A proline lies amid the binding site on the fibronectin type-III domain of human myomesin-3, in a patch of strands edged by polar loops. An 83-residue minibinder lays its second helix across this patch, with its third helix reaching one edge.

Target sequence: SPLNVRCLDVNRDCLILTWAPPSDTRGNPITAYTIERCQGESGEWIACHEAPGGTCRCPIQGLVEGQSYRFRVRAISRVGSSVPSKASELVVMGD

Starting binder: SKPRVVRDLVREFVAELDKVYGEYFRKYPIMKEFAEFKTRRILRKQMKRMSERELREFARRNRGEILAQLKRDLDEVLAELEQ

Predicted starting complex, target first:
Amino acid sequence: SPLNVRCLDVNRDCLILTWAPPSDTRGNPITAYTIERCQGESGEWIACHEAPGGTCRCPIQGLVEGQSYRFRVRAISRVGSSVPSKASELVVMGD
Amino acid sequence: SKPRVVRDLVREFVAELDKVYGEYFRKYPIMKEFAEFKTRRILRKQMKRMSERELREFARRNRGEILAQLKRDLDEVLAELEQ
Repeated sequence: SPLNVRCLDVNRDCLILTWAPPSDTRGNPITAYTIERCQGESGEWIACHEAPGGTCRCPIQGLVEGQSYRFRVRAISRVGSSVPSKASELVVMGD
Repeated sequence: SKPRVVRDLVREFVAELDKVYGEYFRKYPIMKEFAEFKTRRILRKQMKRMSERELREFARRNRGEILAQLKRDLDEVLAELEQ
């Protein structure tokens, strides 16, 4: 699974999500990443974005000012989806 | 309103970038998302200090410089995607 999921450039309704690729792909190149978010401590994870396999950062937009979120990332290869990464720290949207 | 001015200016800058990166915006939709995010960020940093008129003037006077920076950022993203 991807590693070190973090939120950067946080402002009122958007941020840049970053991560590191998995340490071991077992010979299956990563074709994409699926990004999931969780509002607050709800425990309900929703797929919200997809990033190409060539990059480990993704702008996330349309978030609610004042609301808190966590993010996690799955690596996608031709053999399927990885388990999700460890979740990011909680982020509260605001300037 | 200032949020509407920002939205309209972002659309304008992204449309200008589309003239250069249009085929890449289709191939990698994330590039357009980066363009939108970066443009919005530049303009929102000025929003606290400027009226609607001043913000439009800022964008007009600094159009070339803003576009040059956005192009540098997008070239970096493209290089990552094409590795």

That proline, target P59, meets binder I30, F34 and F37. Binder R44 reaches the target loop at N11 to D13, while binder E80 and L81 lie by target T55. All structures and effects here are computed, and none is confirmed by experiment.

## Step 1: Positions 44 and 77

R44Y with V77I gives a predicted gain, and both carry forward. Binder R44 forms a salt bridge with target D13 but sits close to the like charge of R12. Tyrosine lies against target N11, R12 and D13 and hydrogen-bonds to D13, plausibly fitting the loop without that repulsion. Binder residue 77 only grazes target R57 either way, though the edits cannot be credited separately.

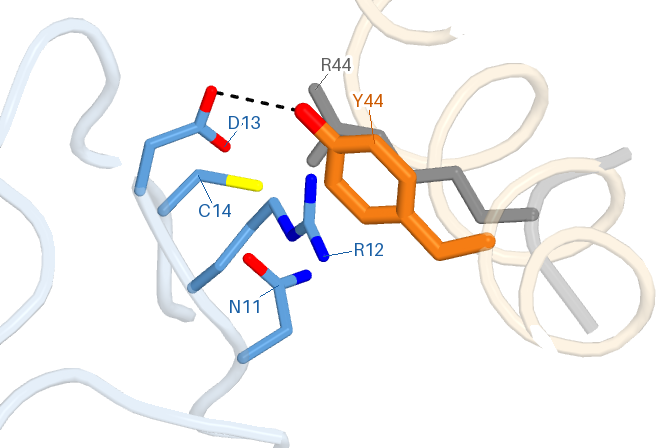
R44Y, old side chain gray and new orange, with target N11, R12, D13 and C14 in blue. The close-ups each come from a single predicted structure, whose polar contacts are dashed; some don't hold up in repeat predictions, and the text doesn't count them.

## Step 2: Positions 30 and 34

I30S with F34V scores far below the running best. Binder I30 covers target A51, P52, C58 and P59, while binder F34 covers target I16, R57 and P59. The variant cannot be placed reliably, probably because shrinking both side chains strips away much of the nonpolar contact.

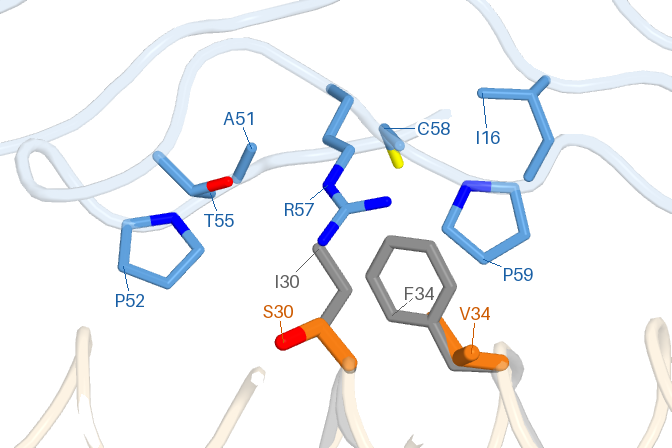
I30S and F34V laid onto the earlier pose, near target I16, P52, R57 and P59.

## Step 3: Positions 34 and 47

The calculation strongly disfavors F34H with M47A, leaving the binding arrangement uncertain. Histidine is smaller and more polar than phenylalanine, a likely mismatch for target I16 and P59. Binder M47 only brushes target R12, but its loss may contribute.

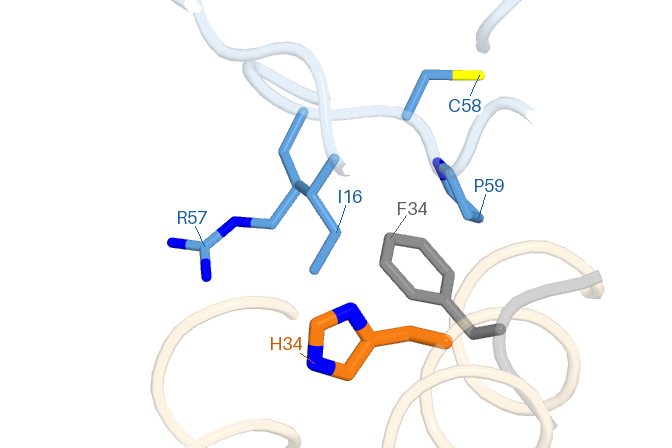
F34H beside target I16, R57, C58 and P59.

## Step 4: Position 80

E80H brings a large predicted loss. The glutamate hydrogen-bonds to target T55 and pairs with R57, whereas the variant has no dependable placement. Either the missing carboxylate or the added ring could be responsible.

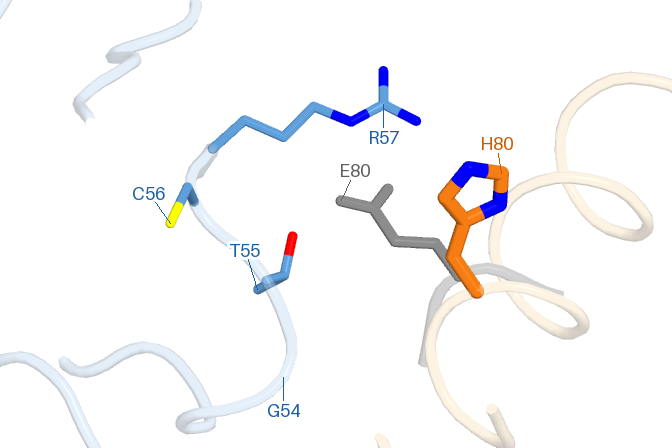
E80H superimposed on the earlier pose, near target T55 and R57.

## Step 5: Position 36

With E36L, the modelled interaction gets much weaker. Leucine cannot keep the glutamate's hydrogen bond to target Q61 and finds no lasting partner. Binder Y44 also loses its hold on target N11 and D13, suggesting that E36 helps seat the helix.

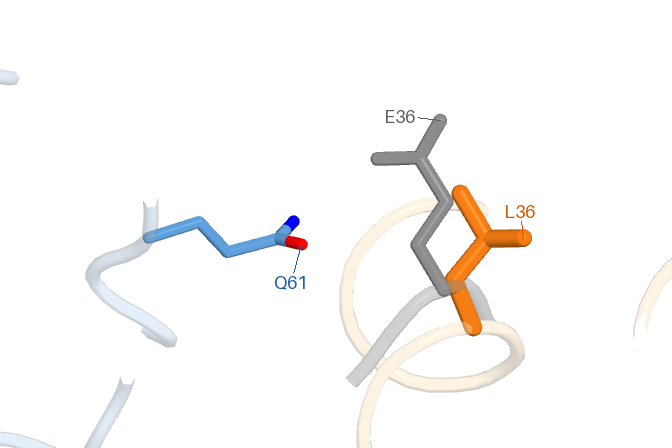
E36L beside target Q61.

## Step 6: Positions 37 and 44

F37L with Y44Q has a strongly negative predicted effect. Binder F37 spans target D9, C14, L15, I16 and P59, and binder Y44 covers the neighboring loop. Removing both rings probably costs too much surface, though no trustworthy structure emerges to show it.

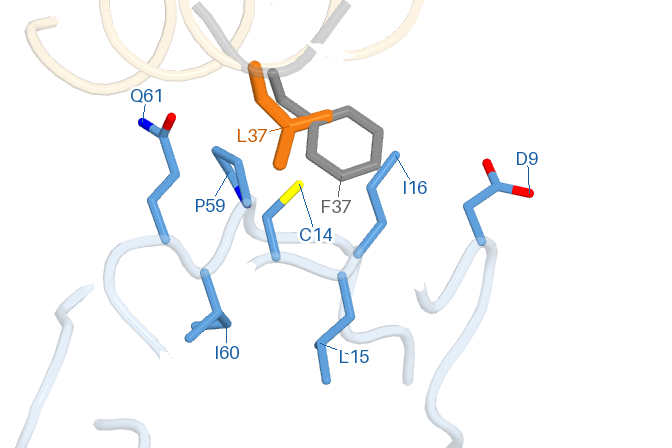
F37L among target D9, C14, L15, I16 and P59.

## Step 7: Position 38

K38F scores above the running best and is kept. The lysine sits near the positive charge of target R57, while phenylalanine makes no persistent target contact. Relief of repulsion is the likely explanation, and the gain comes even though binder R41 stops resting against target D9.

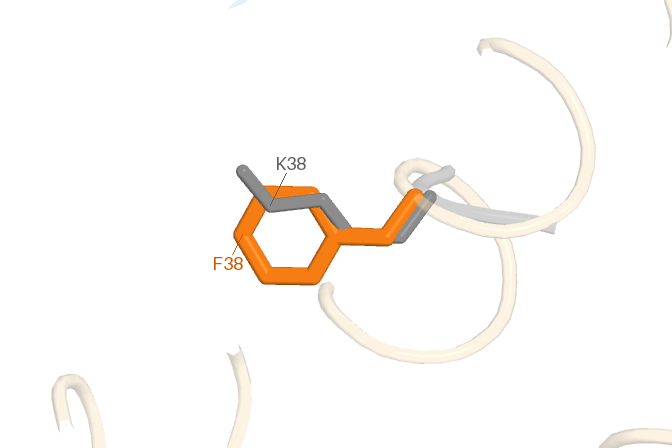
K38F, with no target residue near enough to draw.

## Step 8: Position 80

E80D leaves the modelled interaction about the same and is not adopted. The shorter aspartate keeps the salt bridge to target R57 but no longer reaches T55, so that contact appears to add little.

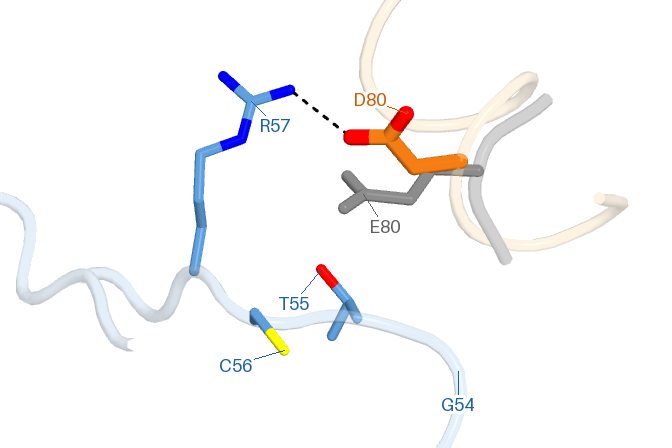
E80D beside target T55 and R57.

## Step 9: Positions 34 and 44

F34Y with Y44H produces a large predicted loss. Binder Y34 stays on target I16 and P59 but trades packing against R57 for a hydrogen bond to its backbone. Binder H44 retains only target R12, and binder E80 loses its hydrogen bond to target T55. A hydroxyl in the nonpolar patch, poorer coverage of the loop, or both could explain it.

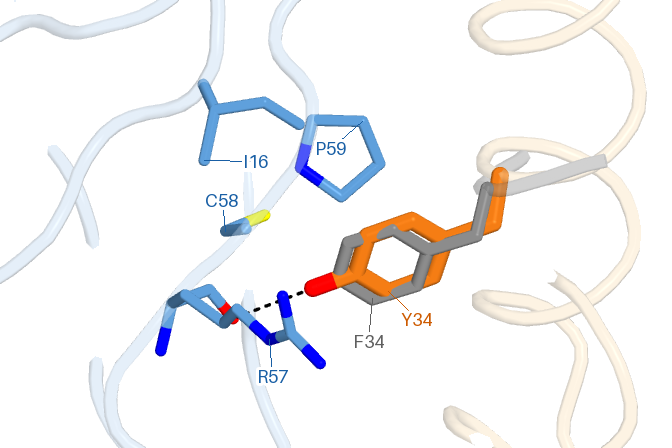
F34Y beside target I16, R57, C58 and P59.

## Step 10: Position 37

F37M is disfavored by the calculation. Methionine still meets target C14, L15, I16 and P59, losing only D9. Its flexible chain presumably fills this space less well than a flat, rigid ring.

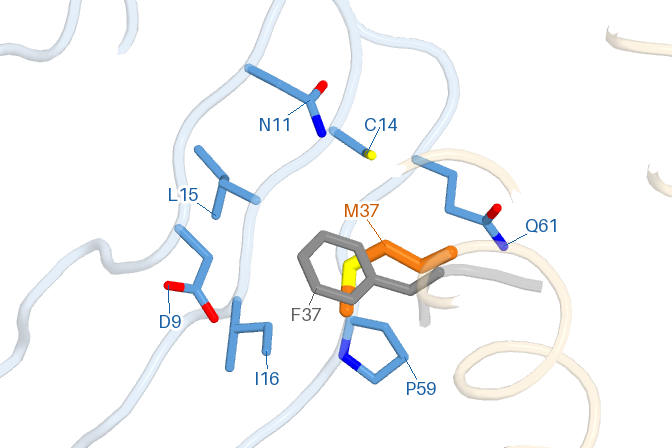
F37M among target D9, C14, L15, I16 and P59.

## Step 11: Positions 37 and 80

Together, F37W and E80Y score far below the running best, with no reliable pose. Tryptophan may be too large for the space by target C14 and I16, while tyrosine replaces the acid next to target R57 with a bulky ring. Either could disturb the fit.

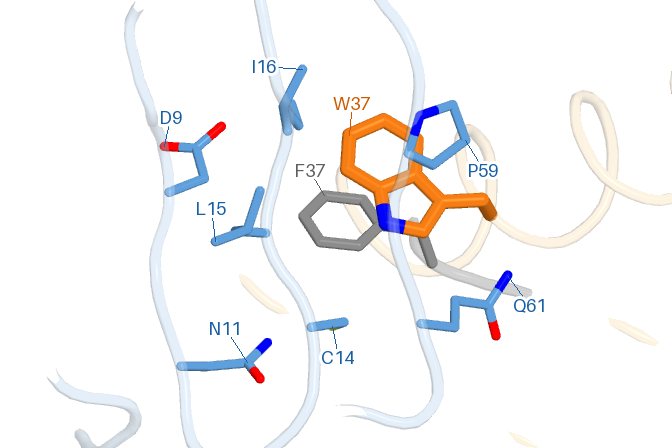
F37W near target C14, L15, I16 and P59.

## Step 12: Positions 33 and 37

The predicted effect of E33R with F37Y is negative. Binder residue 33 switches its hydrogen bond from target H49 to the backbone of E50. Binder Y37 keeps the strand contacts and hydrogen-bonds to the backbone of target D9, while binder E80 loses its packing against target T55. The new bonds apparently do not repay the cost, perhaps that of burying a hydroxyl or reversing a charge.

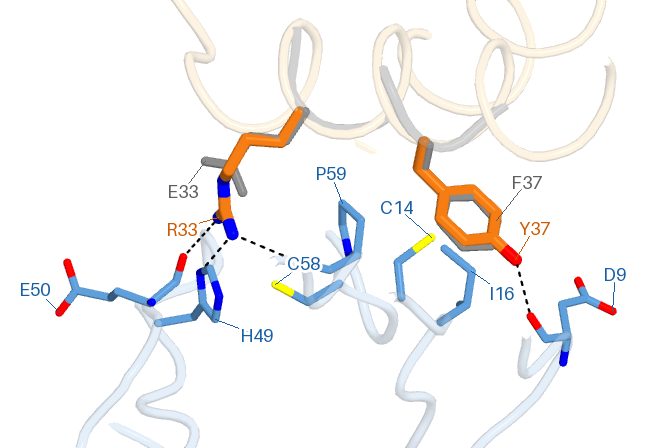
F37Y and E33R with target D9, I16, H49, E50 and P59.

## Step 13: Positions 40 and 44

R40K with Y44F weakens the modelled interaction. Lysine gains a salt bridge to target D13 and a hydrogen bond to Q61, both of which the arginine only skims. Phenylalanine still covers the target loop but cannot hydrogen-bond to D13. This hints that the tyrosine hydroxyl matters, although the lysine may share the blame.

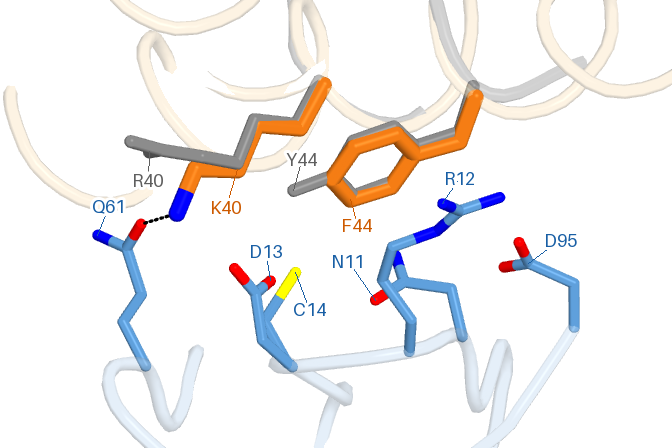
Y44F and R40K with target N11, R12, D13 and Q61.

## Step 14: Position 44

Y44S is strongly disfavored by the calculation. Serine keeps none of the contacts with target N11, R12 and D13, and binder E80 no longer rests on target T55. A hydroxyl seems of little use without the ring that carries it to the loop.

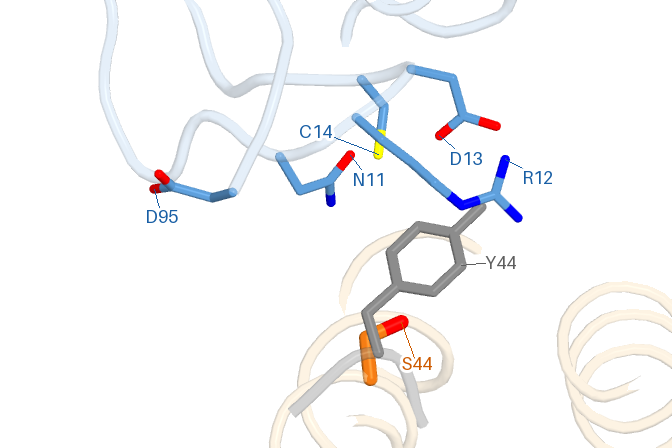
Y44S near target N11, R12 and D13.

## Step 15: Positions 41 and 47

R41F with M47Q gives a predicted loss. Binder residue 41 exchanges a salt bridge with target D9 for simple packing, and binder residue 47 exchanges packing against target R12 for a hydrogen bond. Depriving the aspartate of its countercharge is a plausible cost, but neither edit is tested alone.

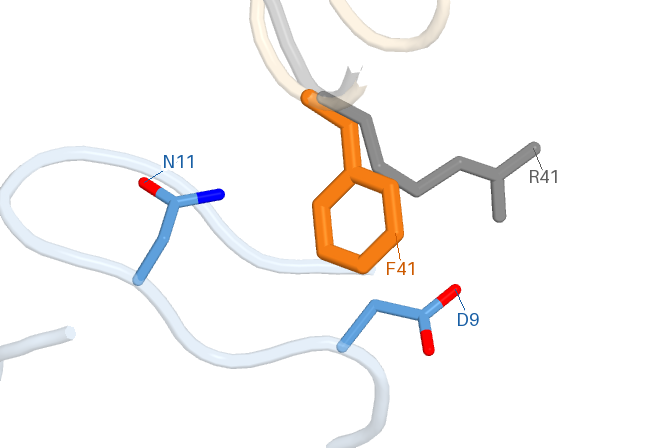
R41F beside target D9 and N11.

## Step 16: Positions 34 and 36

Under F34E and E36L, the modelled interaction becomes far weaker, and the binder's placement is uncertain. A charge replaces the ring on target I16 and P59, and target Q61 loses its hydrogen-bond partner. Since E36L alone is already very costly, the share of F34E is unknown.

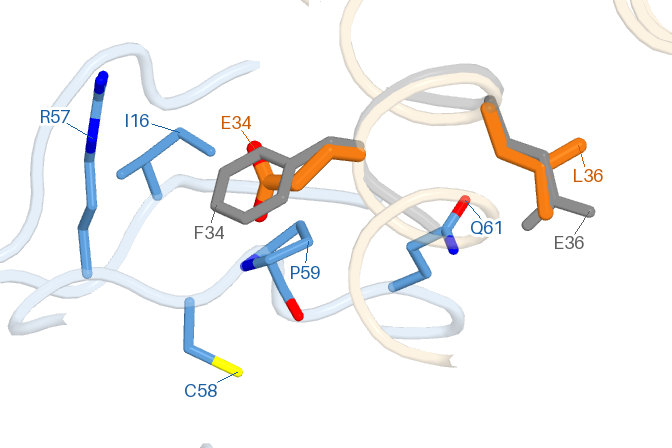
F34E and E36L laid onto the earlier pose, near target I16, P59 and Q61.

## Step 17: Position 80

E80T scores about level with the running best, which stays unchanged. Threonine only grazes target G54 and R57, and binder L81 slips off target T55. The salt bridge therefore looks dispensable, and the earlier histidine result more likely reflects an ill-fitting ring.

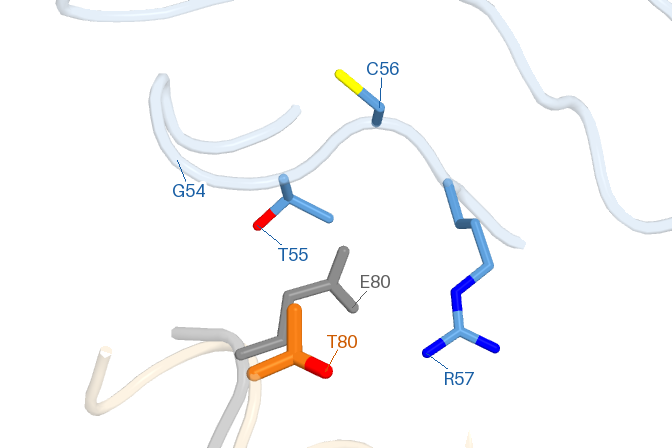
E80T beside target G54, T55 and R57.

## Step 18: Position 41

R41K makes essentially no predicted difference, so arginine stays. Lysine preserves the salt bridge with target D9, suggesting that either positive side chain serves.

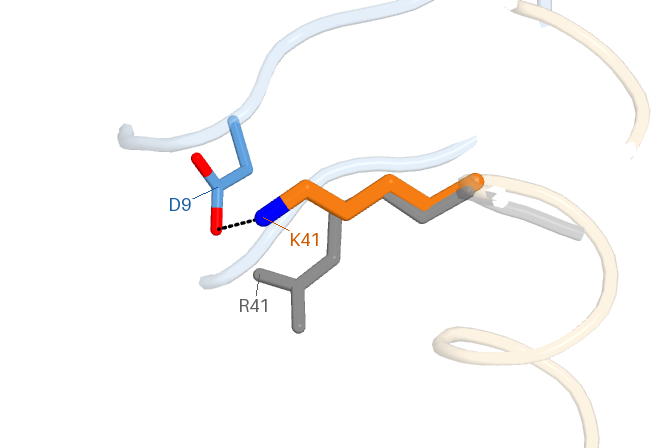
R41K beside target D9.

## Step 19: Position 34

F34W strengthens the modelled interaction and is carried forward. Tryptophan retains target I16, R57 and P59 and adds C58. The broader ring probably covers the strands more fully, outweighing the loss of binder F37's contact with target D9 and binder E80's hydrogen bond to target T55.

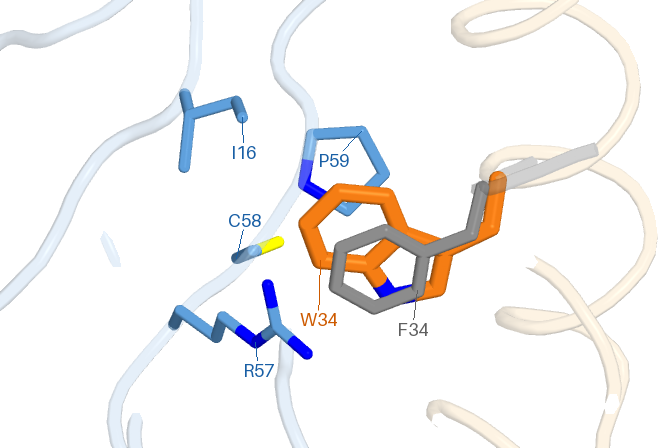
F34W against target I16, R57, C58 and P59.

## What the predictions favor

The overall best combines R44Y, V77I, K38F and F34W, and scores far above the start with a confidently predicted interface.

Final binder: SKPRVVRDLVREFVAELDKVYGEYFRKYPIMKEWAEFFTRRILYKQMKRMSERELREFARRNRGEILAQLKRDLDEILAELEQ

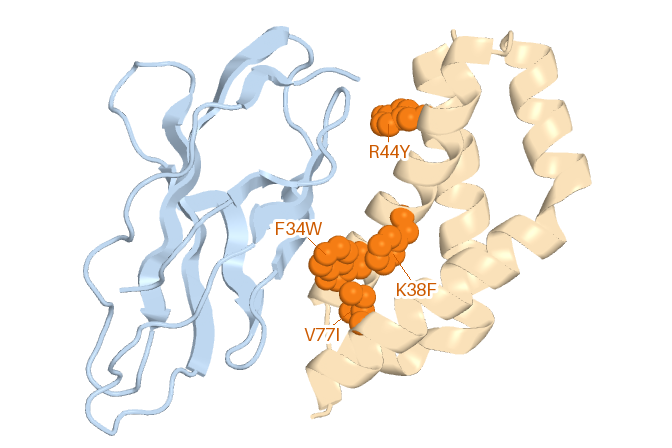
The final complex, target pale blue and binder pale orange, with side chains that differ from the start as orange spheres.

The predictions favor a hydrophobic center around target P59 and I16, built from binder I30, tryptophan at 34 and phenylalanine at 37. At the target loop from N11 to D13 they favor binder Y44, which offers both a ring and a hydrogen bond.

Around these, the favored binder keeps E36 for target Q61, arginine or lysine at 41 for target D9, and an uncharged residue at 38, near target R57. Binder position 80 accepts glutamate, aspartate or threonine. The changes to avoid are leucine at 36, methionine at 37, a short side chain at 44 and a ring at 80. Smaller or more polar residues in the center also fare poorly in the calculation, though that evidence comes from paired edits.